Mutational analysis of a minibinder against a MarR family protein

The target is a MarR family protein from Nocardiaceae.

Target sequence: MQHESGGASPELVAVHDELAWIVREIIAGRPAADGVPSFAQQSTLSYIARNPGCRATQLAEAFGVHRSTVSRQLRSCMDAGWVAAGEGSLHAGYPLTLTPAGRQALEAAVARDLTLLGERMTDWTSREISDFAAALRRFRHPHPTTGDEHA

Starting binder sequence: MDLEDELIEKILSAPDKEALKEASKAVDEIIEEELKDKSEEEKEEYYDLVDNILFFYKLIFIS

This is the structural model for those sequences.
């Protein structure tokens, strides 16, 4: 077991440190604003928008979290008027959809994200931004398979 | 280490999907125990923190 960072690639240590910084300073510290969802609320709305009629269990499986975490986020989104539960049962679960207000809230959250990104990248060139997006895409898809993106 | 740091470290220590699920339950238990005499509003700040990290963490380390 390594007990110091001297044995690890300096480049991988730098990536690890920057990701930890992003998590602690940007993601964790992103509060809900009036009419704009938190990061977790936005993630919940985005999943439901892409998967209308999904159940809470599918949401928990998708994010790899305990069901109590999902229940808390769904209650918060429903209390805000963003998510509606359709007809169902405790046994089969209730299908979830976005309300019109939820669709608007998701759009507002994306707009806010783009504004904040623009502020952070004010002195970046367009080429630098494009390169960063490409690097992030490669990072998200470390082992692309044939036909994966083209079905 | 303060409570926020403890919660963050609990999540970031999860090496896989099963550990992340356990961490998500564990952080709720820590919040409830450490803030047991506080209002739900006072606890909400900590729940917001951990939930943001949990939903983001999956994107980076759990596929």
């Amino acid at each position: 077991m390594q007990h110091e960072s001297g044995g690890a690639s300096p480049e991988l240590v730098a990536v690890h440190d920057e990701l930890a910084w992003i998590v602690r300073e940007i993601i964790a510290g992103r509060p809900a604003a009036d009419g704009v969802p938190s990061f977790a609320q936005q993630s919940t709305l985005s999943y439901i928008a892409r998967n209308p009629g999904c159940r809470a269990t599918q949401l928990a499986e998708a994010f790899g979290v305990h069901r109590s975490t999902v229940s808390r986020q769904l209650r918060s989104c429903m209390d805000a008027g963003w998510v509606a539960a359709g007809e169902g049962s405790l046994h089969a679960g209730y299908p979830l959809t976005l309300t019109p207000a939820g669709r608007q809230a998701l759009e507002a959250a994306v707009a806010r994200d783009l504004t904040l990104l623009g502020e952070r990248m004010t002195d970046w060139t367009s080429r630098e931004i494009s390169d960063f997006a490409a690097a992030l895409r490669r990072f998200r898809h470390p082992h692309p398979t044939t036909g994966d993106e083209h079905a | 280490m303060d409570l926020e740091d403890e919660l963050i470290e609990k999540i970031l220590s999860a090496p896989d999907k099963e550990a992340l699920k356990e961490a998500s339950k564990a952080v709720d238990e820590i919040i409830e125990e450490e803030l047991k005499d506080k209002s739900e509003e006072e606890k909400e700040e900590y729940y917001d923190l951990v939930d943001n990290i949990l939903f983001f963490y999956k994107l980076i380390f759990i596929s």

Every structure and every effect on binding described here comes from computation, not experiment.

The first mutant, p.Leu20Gln + p.Lys58Ser, is classified as enhancing predicted affinity over the starting binder. Leu20, in binder helix 2, only grazes target Phe63 and Gly64, whereas Gln20 hydrogen-bonds to the backbone of Phe63. In binder helix 3, Ser58 keeps the contact that lysine makes with Phe63 and also bonds to its backbone. Polar side chains plausibly suit this accessible stretch of main chain, although neither mutation can be credited separately. Both are carried forward.

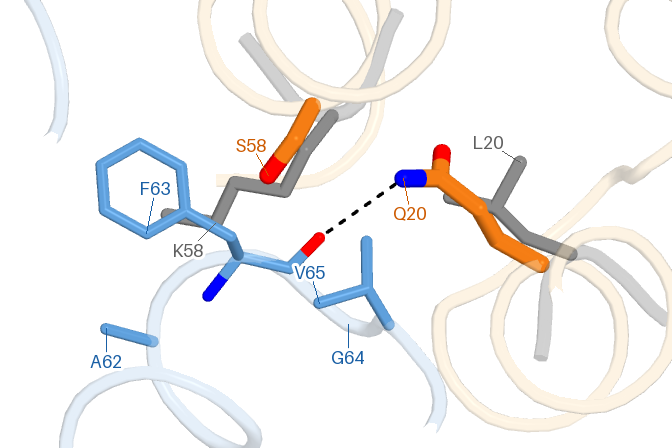
Binder mutations p.Leu20Gln + p.Lys58Ser beside target Ala62, Phe63, Gly64 and Val65, with old side chains in gray, new ones in orange and target residues in blue. These views use one predicted model apiece and draw its polar contacts as dashes; the text goes by what most predictions agree on, which may be fewer bonds.

Against the best design so far, p.Lys21Met is predicted to bind about equally well. In helix 2, both lysine and methionine touch target Val65 and form a backbone-to-backbone hydrogen bond with Gly64, a bond that needs no particular side chain. Methionine adds packing against Gly64 without evident benefit, and Lys21 stays.

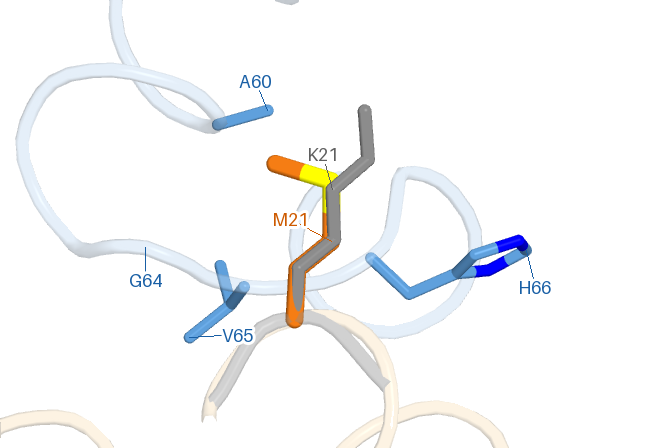
Binder mutation p.Lys21Met with target Ala60, Gly64, Val65 and His66.

For the p.Asn52Leu mutant, predicted affinity falls steeply relative to the best design so far. Asn52, in binder helix 3, hydrogen-bonds to the backbone of target Arg30 and Ala40 and rests against Phe39. Leucine is similar in size but lacks the amide, and instead lies against target Ile26, Ile27 and Arg30. Nonpolar contact apparently cannot compensate for leaving those backbone groups without their partner. The mutation is discarded.

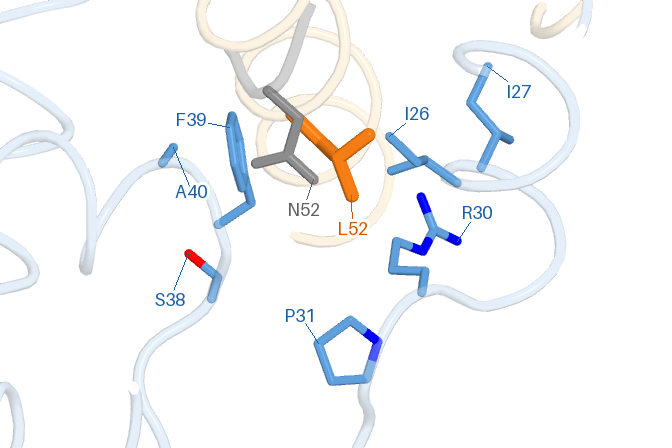
Binder mutation p.Asn52Leu with target Ile26, Ile27, Arg30, Phe39 and Ala40.

Engineered into the best design so far, p.Ile30Met preserves modelled binding. Neither side chain at this helix 2 position makes lasting contact with the target, which fits the neutral result. Elsewhere, binder Ile8 gains contact with target Arg24 while binder Leu59 loses target Phe39. Ile30 is retained.

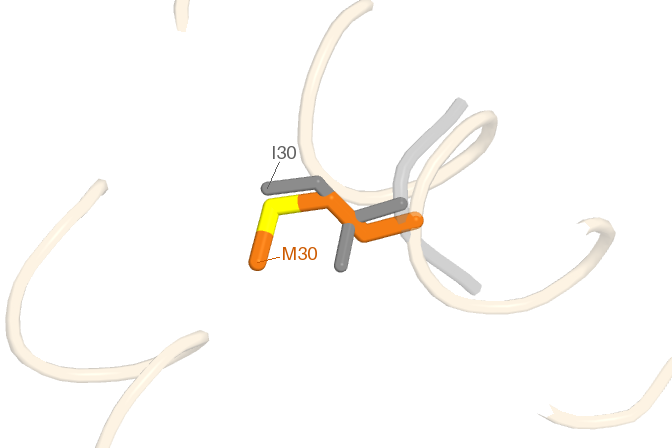
Binder mutation p.Ile30Met, with no target residue near enough to be drawn.

The computed outcome of p.Lys25Glu + p.Asp28His is a less stable complex. Both positions lie in binder helix 2. Glu25 packs against target His66 as lysine does, but His28 merely brushes target Arg72, whereas Asp28 forms a salt bridge with it and a hydrogen bond with target Ser68. Losing the carboxylate is the likelier cause, though the charge reversal at position 25 may contribute. Neither mutation is kept.

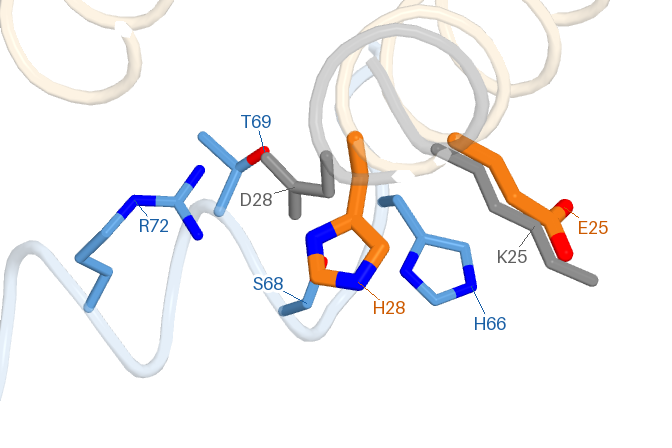
Binder mutations p.Lys25Glu + p.Asp28His with target His66, Ser68, Thr69 and Arg72.

It would seem that p.Asp28Phe + p.Asn52Met leaves predicted affinity much lower. Binder Phe28 lies against target Ser68 but neither hydrogen-bonds to it nor pairs with Arg72. Binder Met52 contacts target Ile26 and Ile27, giving up the backbone bonds to Arg30 and Ala40. Each site trades polar bonding for nonpolar contact, which probably explains the loss, although their shares cannot be separated. The pair is dropped.

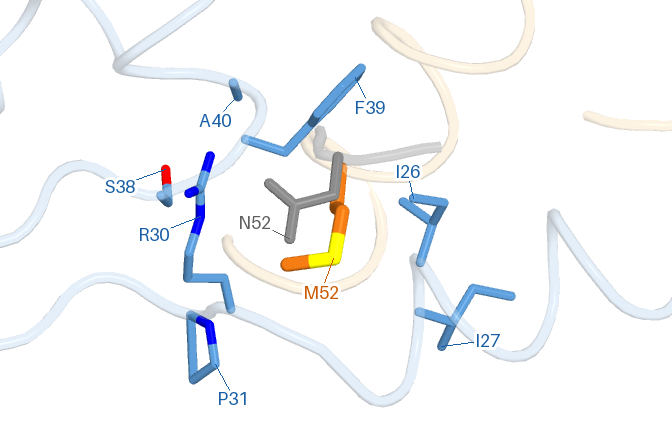
Binder mutation p.Asn52Met with target Ile26, Ile27, Arg30, Phe39 and Ala40.

The mutant p.Tyr47Phe + p.Leu49Phe is classified as neutral for predicted affinity. In binder helix 3, Phe47 rests against target Arg72 just as tyrosine does, suggesting that the hydroxyl is dispensable. Phe49 reaches target Ala28, where Leu49 has no persistent contact, but the added packing brings no clear return. The design is left unchanged.

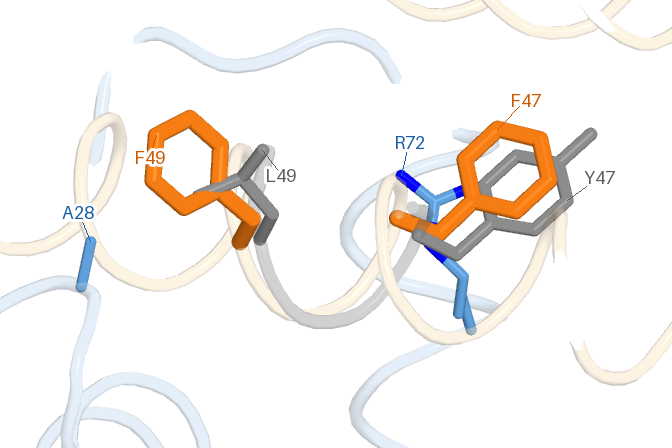
Binder mutations p.Tyr47Phe + p.Leu49Phe with target Ala28 and Arg72.

Compared with the best design so far, p.Asp28Glu + p.Tyr47Asp is predicted to bind far more weakly. The contacts explain little of this: binder Glu28 still bonds to target Ser68 and Arg72, and Asp47 still touches Arg72, although binder Ser24 loses its packing against target Val65. A small acid may replace the aromatic ring poorly, or the longer glutamate may fit less comfortably. Neither mutation is adopted.

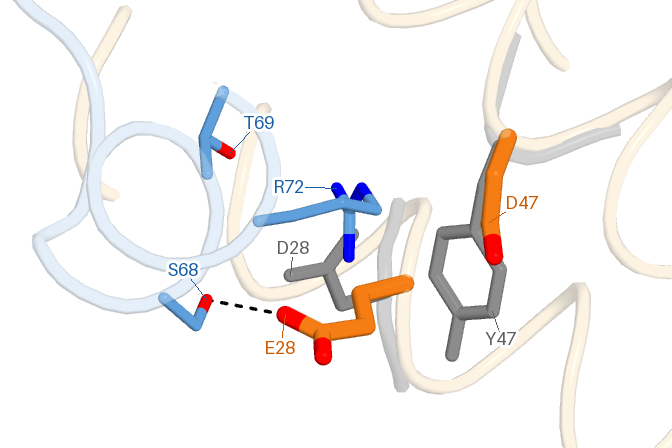
Binder mutations p.Asp28Glu + p.Tyr47Asp with target Ser68, Thr69 and Arg72.

For p.Glu9Arg + p.Asp51Glu, computed affinity for the target falls. Position 9, in binder helix 1, has no stable target contact with either residue. In helix 3, Glu51 keeps the aspartate's salt bridge to target Arg72 and hydrogen bond to Gln73, but its packing shifts from Gln73 to Thr69 and Arg72. The site may prefer the shorter acid, though an indirect effect of binder Arg9 cannot be excluded. Both mutations are set aside.

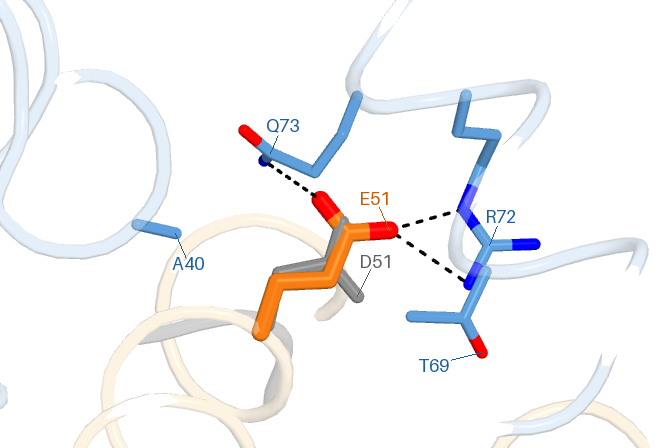
Binder mutation p.Asp51Glu with target Ala40, Thr69, Arg72 and Gln73.

Introduced into the best design so far, p.Leu49Phe + p.Ser58Asn is expected to preserve binding. Binder Phe49 again reaches target Ala28, and Asn58 reproduces both the packing of serine against target Phe63 and its bond to that backbone. Either small polar residue seems able to fill this role. The pair is not carried forward.

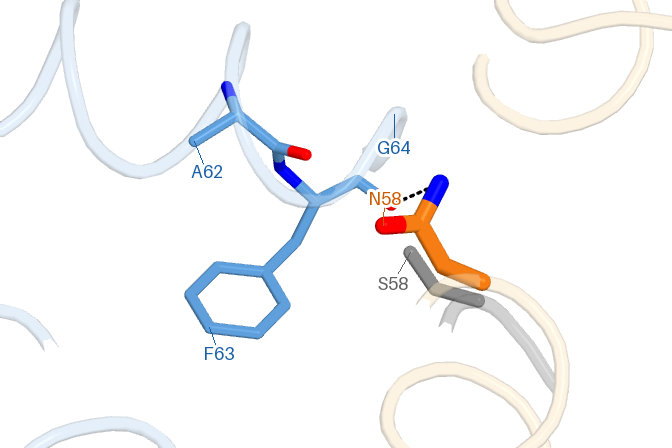
Binder mutation p.Ser58Asn with target Ala62, Phe63 and Gly64.

The modelled outcome of p.Ile8Ala + p.Ile53Met is a complex of essentially unchanged stability. In binder helix 1, Ala8 sits against target Arg24, which isoleucine only skims. In helix 3, Met53 reaches target Val23 and Ala28, where Ile53 has no consistent contact. More packing along this part of the target again appears to offer little, and both isoleucines stay.

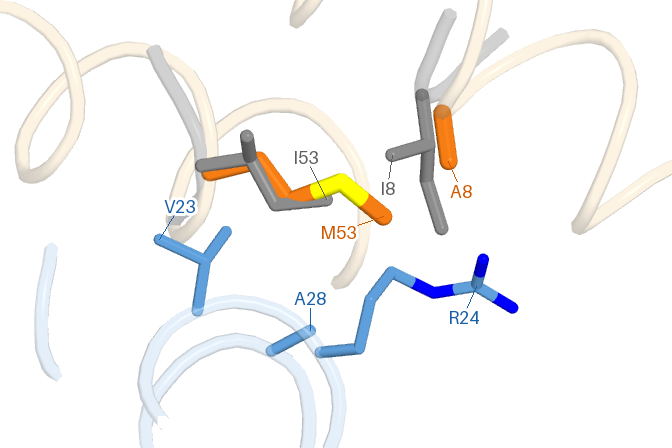
Binder mutations p.Ile8Ala + p.Ile53Met with target Val23, Arg24 and Ala28.

It appears that p.Leu54Asn + p.Leu59Thr leaves predicted affinity about where it was. In binder helix 3, Asn54 maintains the contact with target Val65. Leu59 packs against target Phe39 and Phe63 and bonds through its own backbone to Arg140, whereas Thr59 has only glancing contact with Phe63 and Arg140. These leucine contacts may be peripheral, unless the two changes offset each other. Neither is retained.

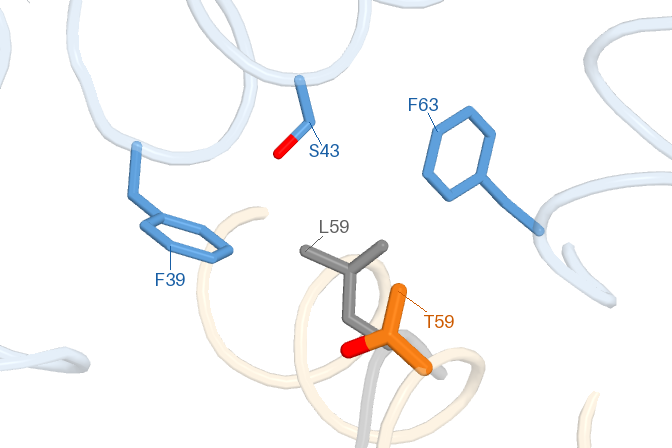
Binder mutation p.Leu59Thr with target Phe39, Ser43 and Phe63.

The mutant p.Gln20Asn + p.Leu49Phe is classified by the prediction as affinity-neutral. The shorter amide of binder Asn20 hydrogen-bonds to the backbone of target Gly64 instead of Phe63, suggesting that this segment offers alternative partners. Binder Phe49 once more touches target Ala28. The design keeps Gln20 and Leu49.

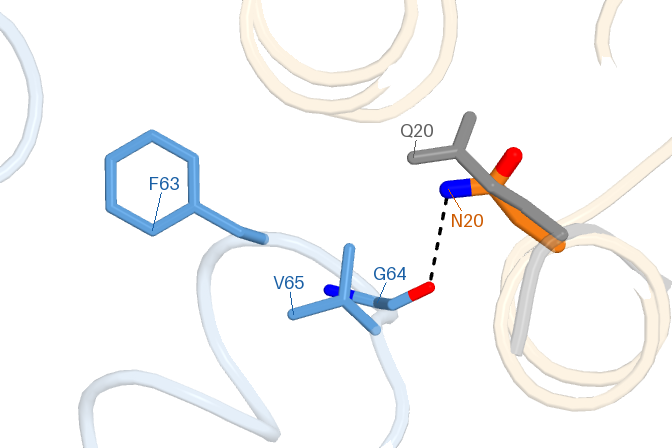
Binder mutation p.Gln20Asn with target Phe63, Gly64 and Val65.

Set against the best design so far, p.Tyr47Phe alone is about equivalent in predicted binding. Either ring lies against target Arg72, and aromatic faces generally pair well with arginine. This single mutation supports the inference that the hydroxyl contributes little. Tyr47 remains.

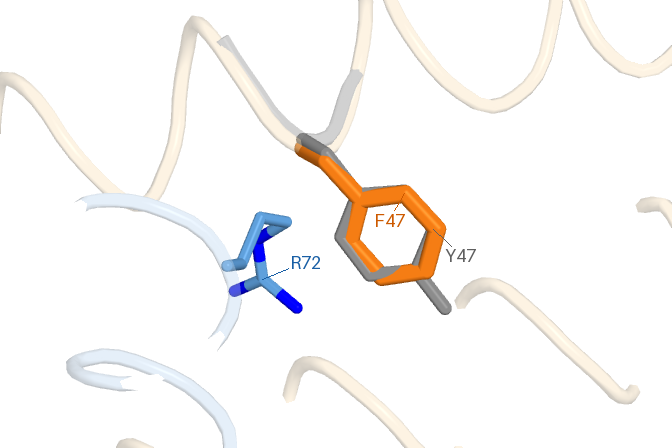
Binder mutation p.Tyr47Phe with target Arg72.

For the p.Lys21Gln mutant, expected affinity stays level. Like methionine, glutamine preserves the main-chain hydrogen bond with target Gly64 and packs against Gly64 and Val65. Charged, nonpolar and neutral polar side chains thus fare alike, consistent with a role played mainly by the backbone. The mutation is not taken up.

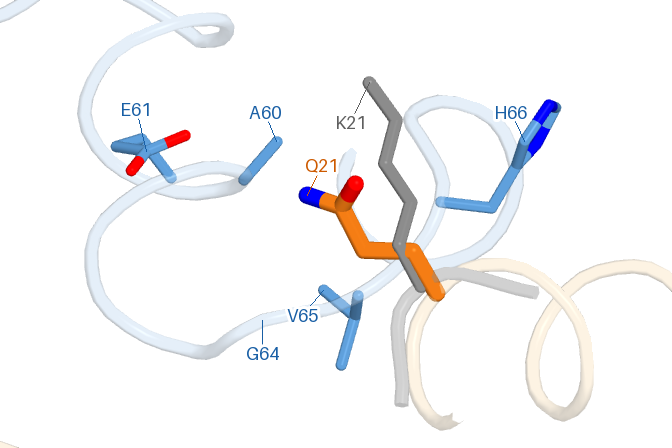
Binder mutation p.Lys21Gln with target Ala60, Glu61, Gly64, Val65 and His66.

Built into the best design so far, p.Asn52Leu + p.Leu59Val greatly loosens predicted binding. Binder Leu52 contacts target Ile26, Ile27 and Phe39 but again forfeits the backbone bonds to Arg30 and Ala40. Binder Val59 keeps target Phe63 while losing Phe39 and Arg140. Since p.Asn52Leu alone causes a large loss, it is probably sufficient to explain this one. Both mutations are discarded.

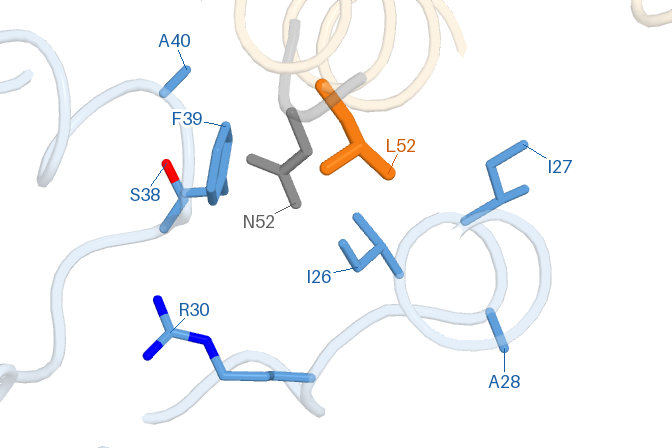
Binder mutation p.Asn52Leu with target Ile26, Ile27, Arg30, Phe39 and Ala40.

The predicted outcome of p.Tyr57His is a more stable complex. Direct contacts do not explain it, since neither residue at this helix 3 position steadily touches the target. A salt bridge appears between binder Asp5 and target Arg24, but it also appears in neutral and weaker mutants. The mutation is carried forward alongside Gln20 and Ser58.

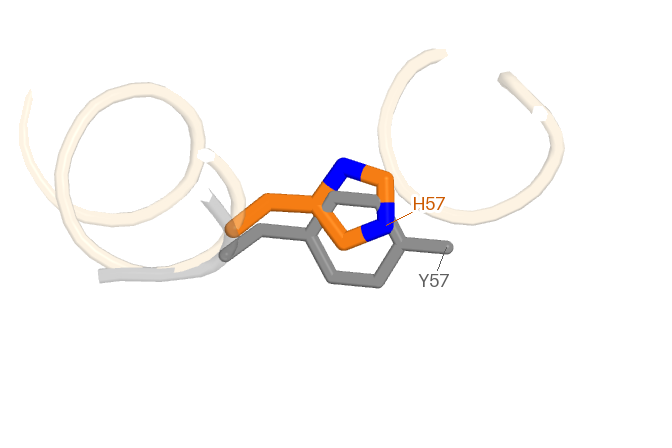
Binder mutation p.Tyr57His, with no target residue near enough to be drawn.

It would seem that p.Tyr47Phe, now in the His57 background, leaves computed affinity about where it was. The ring still rests against target Arg72. New contacts elsewhere, including a hydrogen bond from binder Lys17 to the backbone of target Ala62, bring no clear advantage, and Tyr47 is kept.

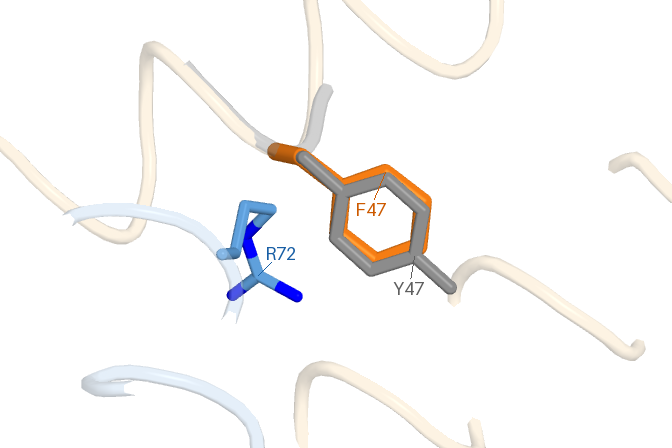
Binder mutation p.Tyr47Phe beside target Arg72.

The best design overall carries p.Leu20Gln + p.Tyr57His + p.Lys58Ser. It is predicted to bind far better than the starting binder, and its interface is modelled with confidence.

Final binder sequence: MDLEDELIEKILSAPDKEAQKEASKAVDEIIEEELKDKSEEEKEEYYDLVDNILFFHSLIFIS

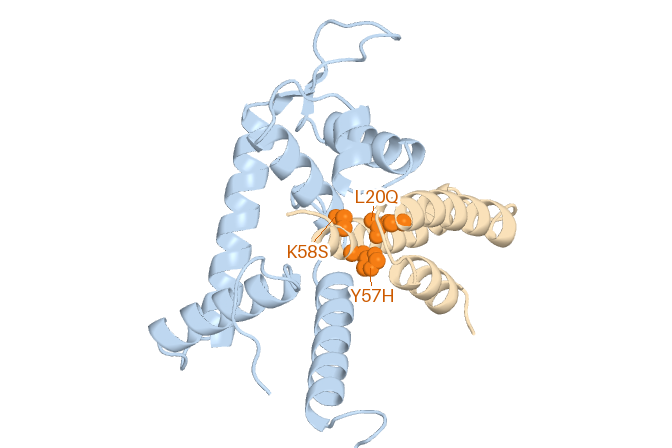
The whole final complex, with the target in pale blue, the binder in pale orange and the side chains that differ from the start as orange spheres.

The predictions favor a binder that satisfies the target's accessible backbone with polar side chains. The clearest case is binder Asn52, which bonds to target Arg30 and Ala40: every mutant with a hydrophobic replacement fares much worse. Near target Phe63 and Gly64, they favor an amide at binder position 20 together with a small polar residue at 58, although Ser58 shows only packing in the final model. Histidine is preferred to tyrosine at binder position 57, for reasons that remain unclear.

Around target Arg72, the favored arrangement is a short acid at each of binder positions 28 and 51 and an aromatic ring, tyrosine or phenylalanine, at 47. Mutants that remove or lengthen those acids, or replace the ring with aspartate, lose predicted affinity, so such changes are best avoided, with the caveat that each comes paired with another mutation. Binder Phe55 and Phe56 cover the nonpolar surface around target Phe39 in both the starting and final models, but no mutant tests them. Binder positions 8, 21, 30, 49, 53, 54 and 59 tolerate at least some change, and extra hydrophobic contact near target Val23 and Ala28 earns no clear predicted gain. Above all, the predictions argue against trading a well-placed hydrogen bond or salt bridge for nonpolar bulk.